Designing a small helical binder for a Sulfoacidibacillus Toprim protein

How can a small protein hold on to a surface that mixes greasy side chains, charged groups and exposed backbone? Nonpolar groups favor burial, while polar groups that give up their water need new partners. That is the problem posed by this site, a patch of helices and loops on a Toprim domain-containing protein from Sulfoacidibacillus. All the structures and binding changes described here are computational predictions, not laboratory observations.

The target sequence is: MHSVIIVEGKHDKERLSPLVNAETVILCTYGIPTHDHLMELKTTIGDAQVYIFTDHDRAGRRIRGILNEEFPDAVHLHTKAEYGGVENTPLVYLTHILERYELLAETNERHM

The starting design, a 63-residue minibinder, is: MSEEEREADERFRAVARVVEKHIARAGGASPGMYVRIYERLKNASDAELERVLEEVVAEARAQ

Predicted starting complex, target first:
Amino acid sequence: MHSVIIVEGKHDKERLSPLVNAETVILCTYGIPTHDHLMELKTTIGDAQVYIFTDHDRAGRRIRGILNEEFPDAVHLHTKAEYGGVENTPLVYLTHILERYELLAETNERHM
Amino acid sequence: MSEEEREADERFRAVARVVEKHIARAGGASPGMYVRIYERLKNASDAELERVLEEVVAEARAQ
């Protein structure tokens, strides 16, 4: 029932964290993930819906390919190449992407 | 009615929800505040929306 967004690094995570709803977790690869890190990600993710949100540069595309092999049902999110990565993408644009996929913060999100 | 107007409406409403979340987390939100946020943001340019989001996020961060 929860969602996971996979980004490359902590600055990407910091950019998205204030925008996402309470049911969304953001995980980082911190570069090209090792086999052990991929296994750890798979365990943490479980059955969550995966969203892959890496950059358009060569490293980001390689990471996305690796993640797509491990999570073939993942949804692929994209920013624009002109922005220079997720961490530099305007918050307004990120808000639009997150709203489109129902990942955006909601009014009165607090429950238990 | 136009697609452009529809997209603009969706954009500022989504921004308003993020702003409201952070104001509510800070303990300041009220029903009337949401109306004022909506009216302030309704015709804001993308640059104005971005500045508002940056301010709200900066206030919420790390304290």

The binder meets the target through its first and third helices. Each variant makes one mutation in the parent sequence, meaning the best design so far, and is compared with it. The parent stays the same unless a mutation is said to be carried forward.

The binder's Val18, in the first helix, rests against the target's Leu19 and Leu104. What follows from changing Val18 to Leu? The mutation is predicted to weaken binding greatly, and the model finds no reliable placement for the binder. Both residues are hydrophobic, so the likely trouble is shape: leucine reaches farther and branches at a different point.

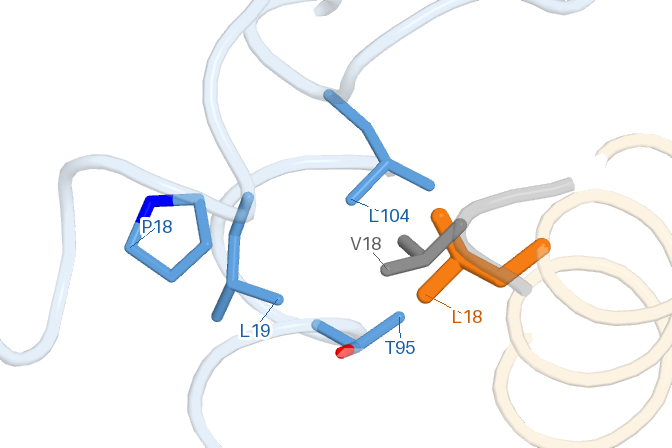
Val18 to Leu beside the target's Pro18, Leu19, Thr95 and Leu104, with the old side chain gray, the new one orange and target residues blue. Each close-up shows one of several predicted models, with close polar atoms joined by dashes; a bond that most other predictions lack is treated as absent in the text.

On the same helix, the binder's Glu20 hydrogen bonds to the target's Thr107. How does Glu20 to Pro fare? This variant is far less likely to bind, by the model, and has no well-defined docking. Proline lacks the backbone NH that a helix needs, so it probably distorts a stretch that carries several interface residues.

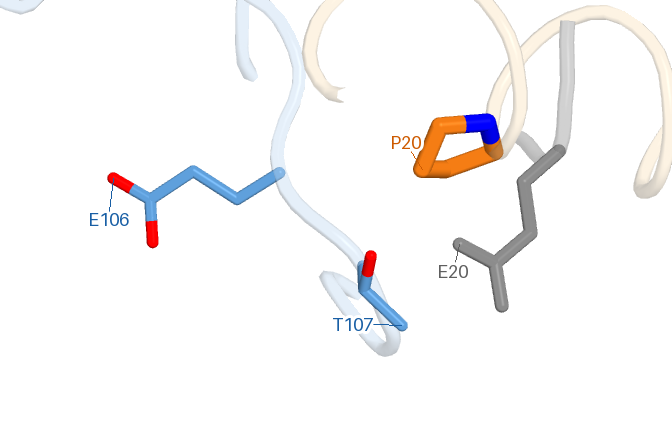
Glu20 to Pro, overlaid on the parent complex near the target's Glu106 and Thr107.

Near the end of the third helix, the binder's Arg61 just grazes the target's Glu14. What does Arg61 to Leu do? It ranks about level with the parent. The leucine makes no lasting contact and the binder docks differently, which suggests that the arginine's light touch contributes little.

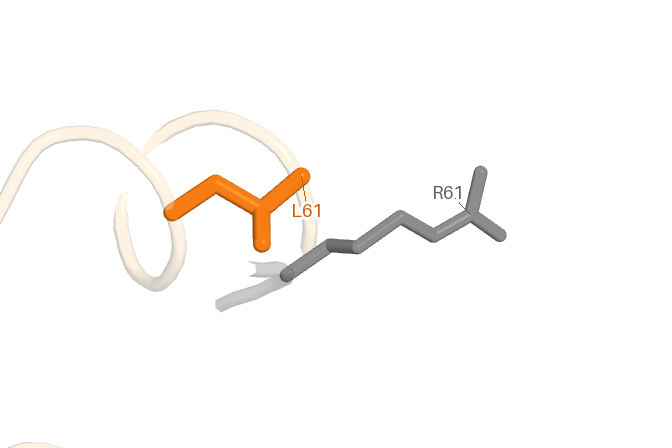
Arg61 to Leu, with the parent binder overlaid on the variant and no target residue close enough to draw.

What if the binder's Val18, lying against the target's Leu19 and Leu104, takes a charge, as in Val18 to Glu? The complex is predicted to be strongly destabilized, with no dependable arrangement of the two chains. Burying a carboxylate between leucines is probably costly. Together with the leucine variant, this points to a need for a compact, nonpolar side chain.

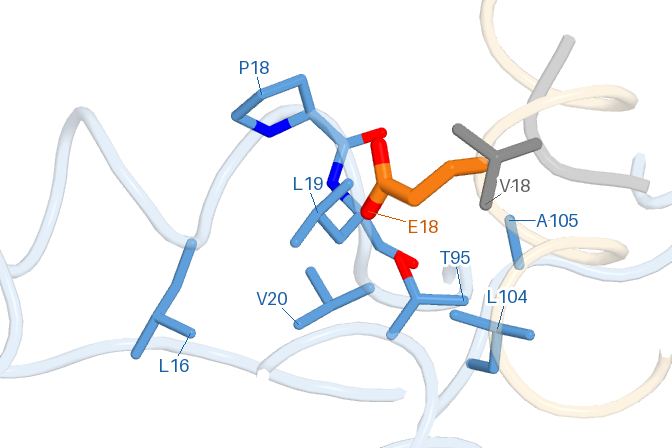
Val18 to Glu, overlaid on the parent complex among target residues including Pro18, Leu19 and Leu104.

The binder's Arg11, in the first helix, leans on the target's Val92. What is the effect of Arg11 to His? The variant ranks far lower, and its position on the target is uncertain. Histidine is shorter and mostly uncharged, so it may lack either the reach or the charge that arginine supplies.

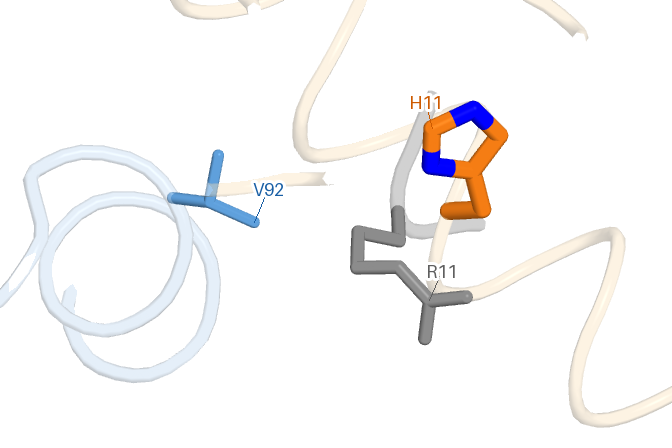
Arg11 to His, overlaid on the parent complex beside the target's Val92.

In the third helix, the binder's Leu53 sits against the target's Leu91 and Val92. What comes of Leu53 to Gly? Predicted binding is much weaker, and no convincing complex forms in the model. Glycine removes the hydrophobic side chain and also favors helices poorly, and either change could be responsible.

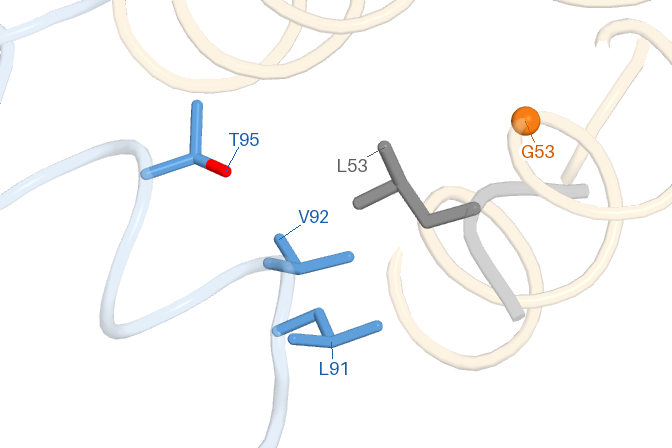
Leu53 to Gly, overlaid on the parent complex near the target's Leu91, Val92 and Thr95.

The binder's Lys21, in the first helix, hydrogen bonds to the backbone of the target's Val20 and touches its Ala105. How does Lys21 to His compare? It is predicted to strengthen binding and is carried forward. The histidine lies against the target's Ala105 and Glu106 and hydrogen bonds to the Glu106 backbone, while the binder's Arg17 gains contact with the target's Leu104. A fairly rigid ring that both packs and hydrogen bonds seems to suit this loop better than a flexible lysine.

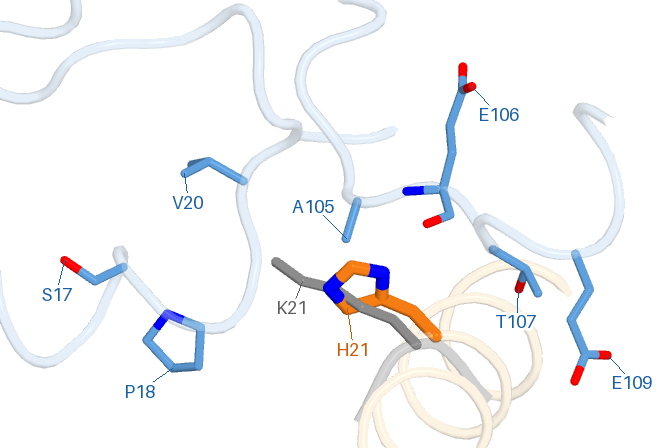
Lys21 to His, with target residues including Val20, Ala105, Glu106 and Glu109.

The binder's Glu50, in the third helix, forms a salt bridge with the target's Arg15, contacts its Pro90, Leu91 and Val92, and hydrogen bonds to the backbone of the last two. What happens with Glu50 to Ser? By the model, the variant is much less likely to bind, and it cannot be placed with confidence. The glutamate appears to pair with both a positive side chain and the NH groups at the start of a target helix, a job for which serine has neither the charge nor the length.

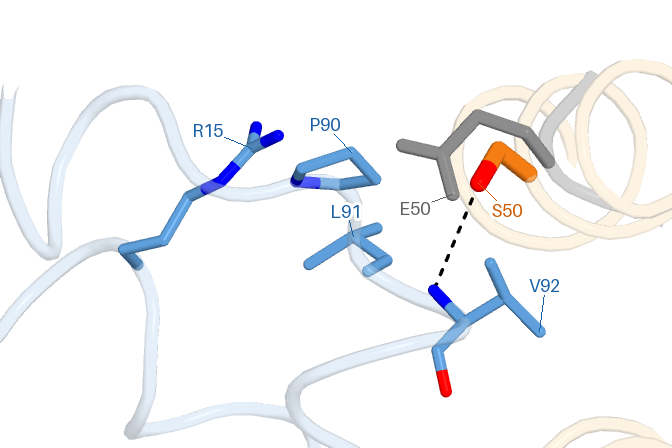
Glu50 to Ser, with the target's Arg15, Pro90, Leu91 and Val92.

Farther along that helix, the binder's Glu59 has no lasting contact with the target. Where does Glu59 to Val rank? It ranks higher and joins His21 in the parent sequence. The valine makes no lasting contact either, so the interface does not explain the gain, which may arise within the binder.

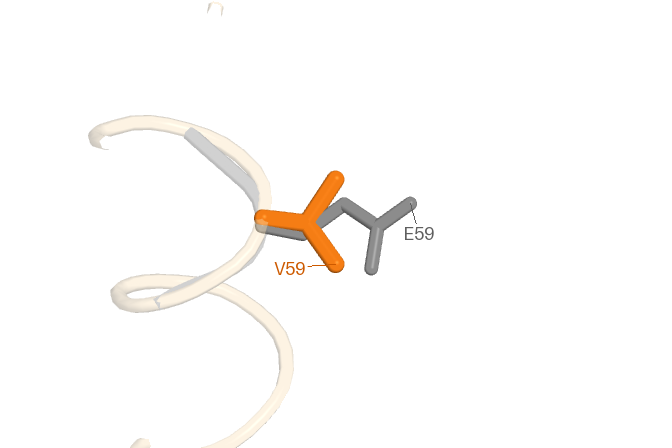
Glu59 to Val, with no target residue close enough to draw.

The binder's Arg25, late in the first helix, does not consistently reach the target. What difference does Arg25 to Lys make? Predicted binding is essentially unchanged. Lysine also stays out of steady contact, and it preserves the positive charge, so the interface probably sees little difference.

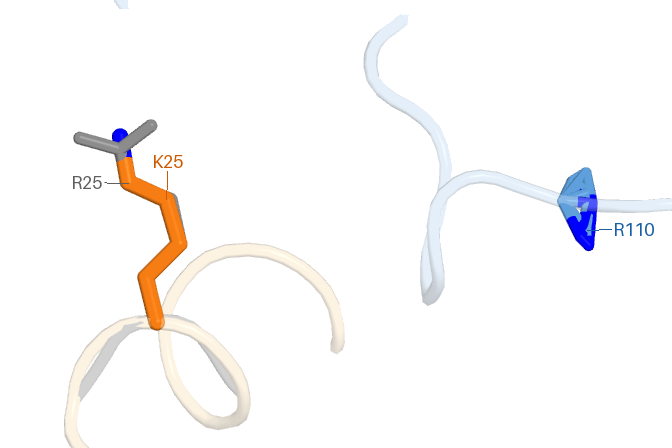
Arg25 to Lys, near the target's Arg110.

In the second helix, the binder's Arg40 has no regular partner on the target. What does the model make of Arg40 to Phe? It predicts a strongly destabilized complex. The phenylalanine has no regular target partner either, yet the binder docks in a different way. Direct contacts do not account for this, though an aromatic ring in place of a charge might alter how the binder's helices pack.

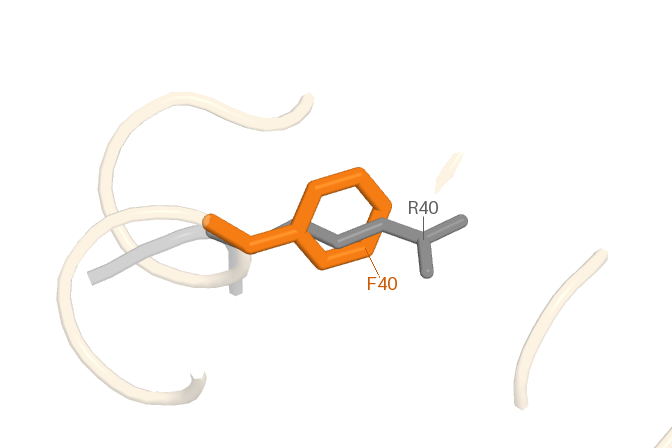
Arg40 to Phe, with the parent binder overlaid on the variant and no target residue close enough to draw.

In the current parent, the binder's His21 touches the target's Ala105 and Glu109 and hydrogen bonds to its Glu106 backbone. What results from His21 to Gln? The variant ranks far lower. Glutamine keeps no steady hold on the target, the binder shifts, and its Arg17 loses contact with the target's Leu104 along with hydrogen bonds to the Leu104 and Ala105 backbone. Since lysine and glutamine can both donate hydrogen bonds, histidine's advantage likely lies in the shape of its ring.

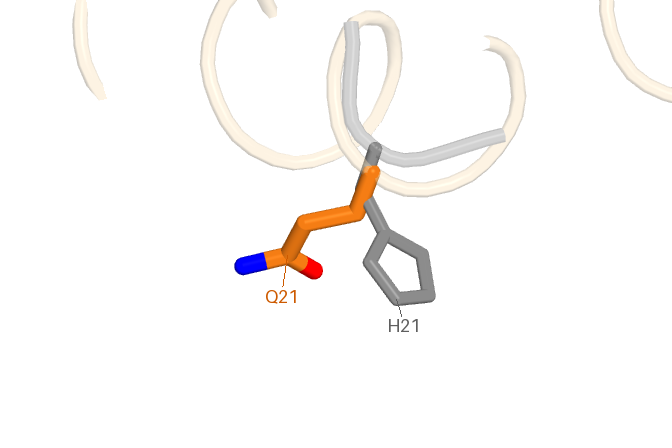
His21 to Gln, with the parent binder overlaid on the variant and no target residue close enough to draw.

Returning to the binder's Arg11 and its contact with the target's Val92, how does Arg11 to Met turn out? It is predicted to weaken binding sharply. Methionine still touches Val92 and also reaches the target's His96, while the binder's Arg17 loses its hydrogen bond to the target's Leu104 backbone. Covering Val92 is apparently not enough. Both replacements lack arginine's charged tip, which may matter even though no salt bridge is evident.

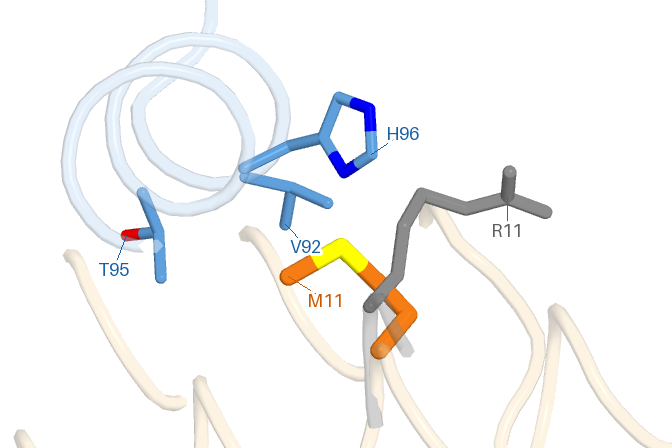
Arg11 to Met, with the target's Val92, Thr95 and His96.

Its neighbor in the binder, Phe12, makes no persistent contact with the target. What is the outcome of Phe12 to Arg? The variant is more likely to bind, by the model, and the mutation is carried forward alongside His21 and Val59. The new arginine has no persistent target contact, and the binder's Arg17 actually loses hydrogen bonds to the backbone of the target's Leu104 and Ala105. The contacts leave this gain unexplained.

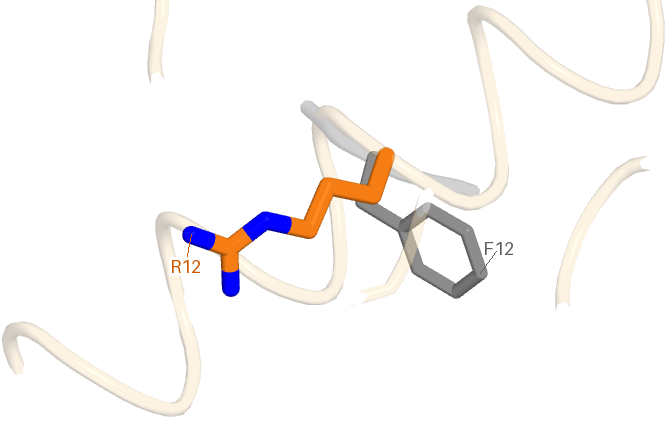
Phe12 to Arg, with no target residue close enough to draw.

The binder's Glu50 still pairs with the target's Arg15, lies against its Pro90, Leu91 and Val92, and bonds to the backbone of the last two. How does Glu50 to His perform? Predicted binding falls steeply. Histidine only brushes Leu91 and Val92. Elsewhere the binder's Arg17 gains a salt bridge with the target's Glu99, and the binder's Glu54 meets the target's Leu91, but these do not compensate. With serine and histidine both faring badly, the carboxylate looks like the key feature.

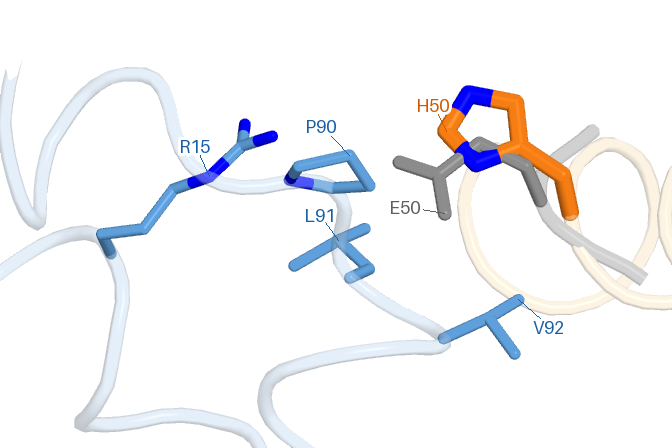
Glu50 to His, with the target's Arg15, Pro90, Leu91 and Val92.

The binder's Ala14, in the first helix, sits against the target's Glu99. What does Ala14 to Leu bring? It ranks lower. Leucine touches the target's Thr95, Glu99 and Leu104. The binder's Arg17 gains a salt bridge to Glu99 and a hydrogen bond to the target's Ala105 backbone, and its Val57 reaches the target's Leu91. However, the binder's His21 stops packing against the target's Glu106, its Glu50 stops packing against Val92, and its Arg61 loses a hydrogen bond to the target's Glu14 backbone. The added bulk probably nudges the binder out of its best fit.

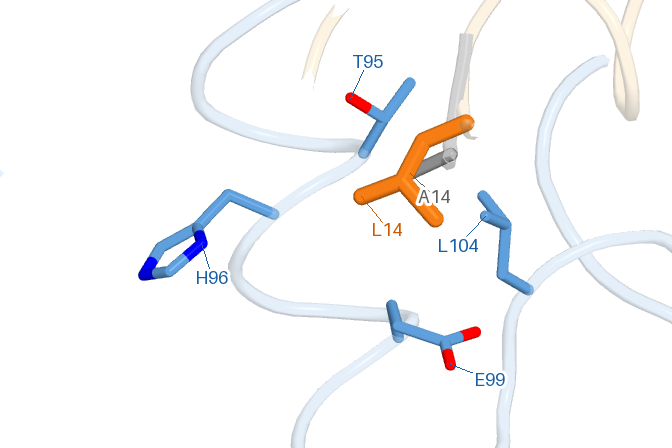
Ala14 to Leu, with the target's Thr95, His96, Glu99 and Leu104.

The binder's Glu20 now rests against the target's Thr107. What follows from Glu20 to Ala? Predicted binding stays about the same. Alanine only skims Thr107. The binder's Arg17 gains a hydrogen bond to the target's Ala105 backbone and its Tyr34 meets the target's Met112, while its His21 stops packing against the target's Glu106. The glutamate side chain seems dispensable, supporting the idea that proline's penalty comes from the backbone.

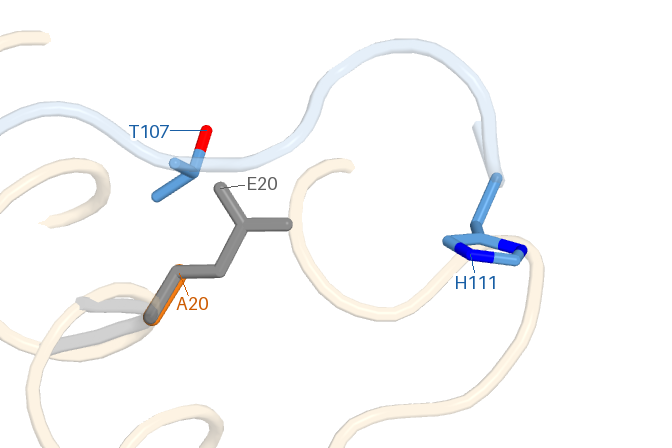
Glu20 to Ala, with the target's Thr107 and His111.

The best design overall combines Lys21 to His, Glu59 to Val and Phe12 to Arg. It ranks far higher than the starting design, and its interface is predicted with confidence.

Its sequence is: MSEEEREADERRRAVARVVEHHIARAGGASPGMYVRIYERLKNASDAELERVLEEVVAVARAQ

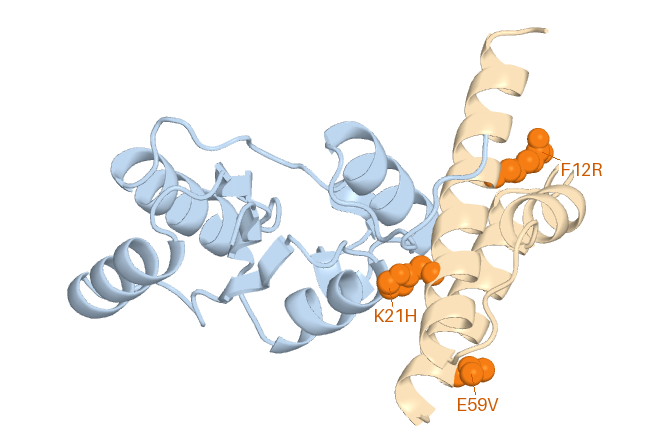
The final complex, with the target pale blue, the binder pale orange and side chains that differ from the start shown as orange spheres.

What, then, does this target want from a binder? The predictions favor a carboxylate at binder position 50, facing the target's Arg15 and the backbone of Leu91 and Val92, and a histidine at 21 against the loop around the target's Ala105 and Glu106. They favor a compact valine at 18 against the target's Leu19 and Leu104, a hydrophobic leucine at 53 and an arginine at 11 near the target's Val92, and a small residue at 14. The binder's His22 and Val57 both contact the target's Pro18, though neither is tested. Positions 20, 25 and 61 tolerate some change, and Arg12 and Val59 are favored for reasons the contacts do not reveal.

The predictions argue against extra bulk at 14 or 18, a charge at 18, proline or glycine at the helical positions tried, phenylalanine at 40, and giving up Arg11, His21 or Glu50. A mutation that adds contacts of its own can still rank lower, so judge it by the fit of the whole interface.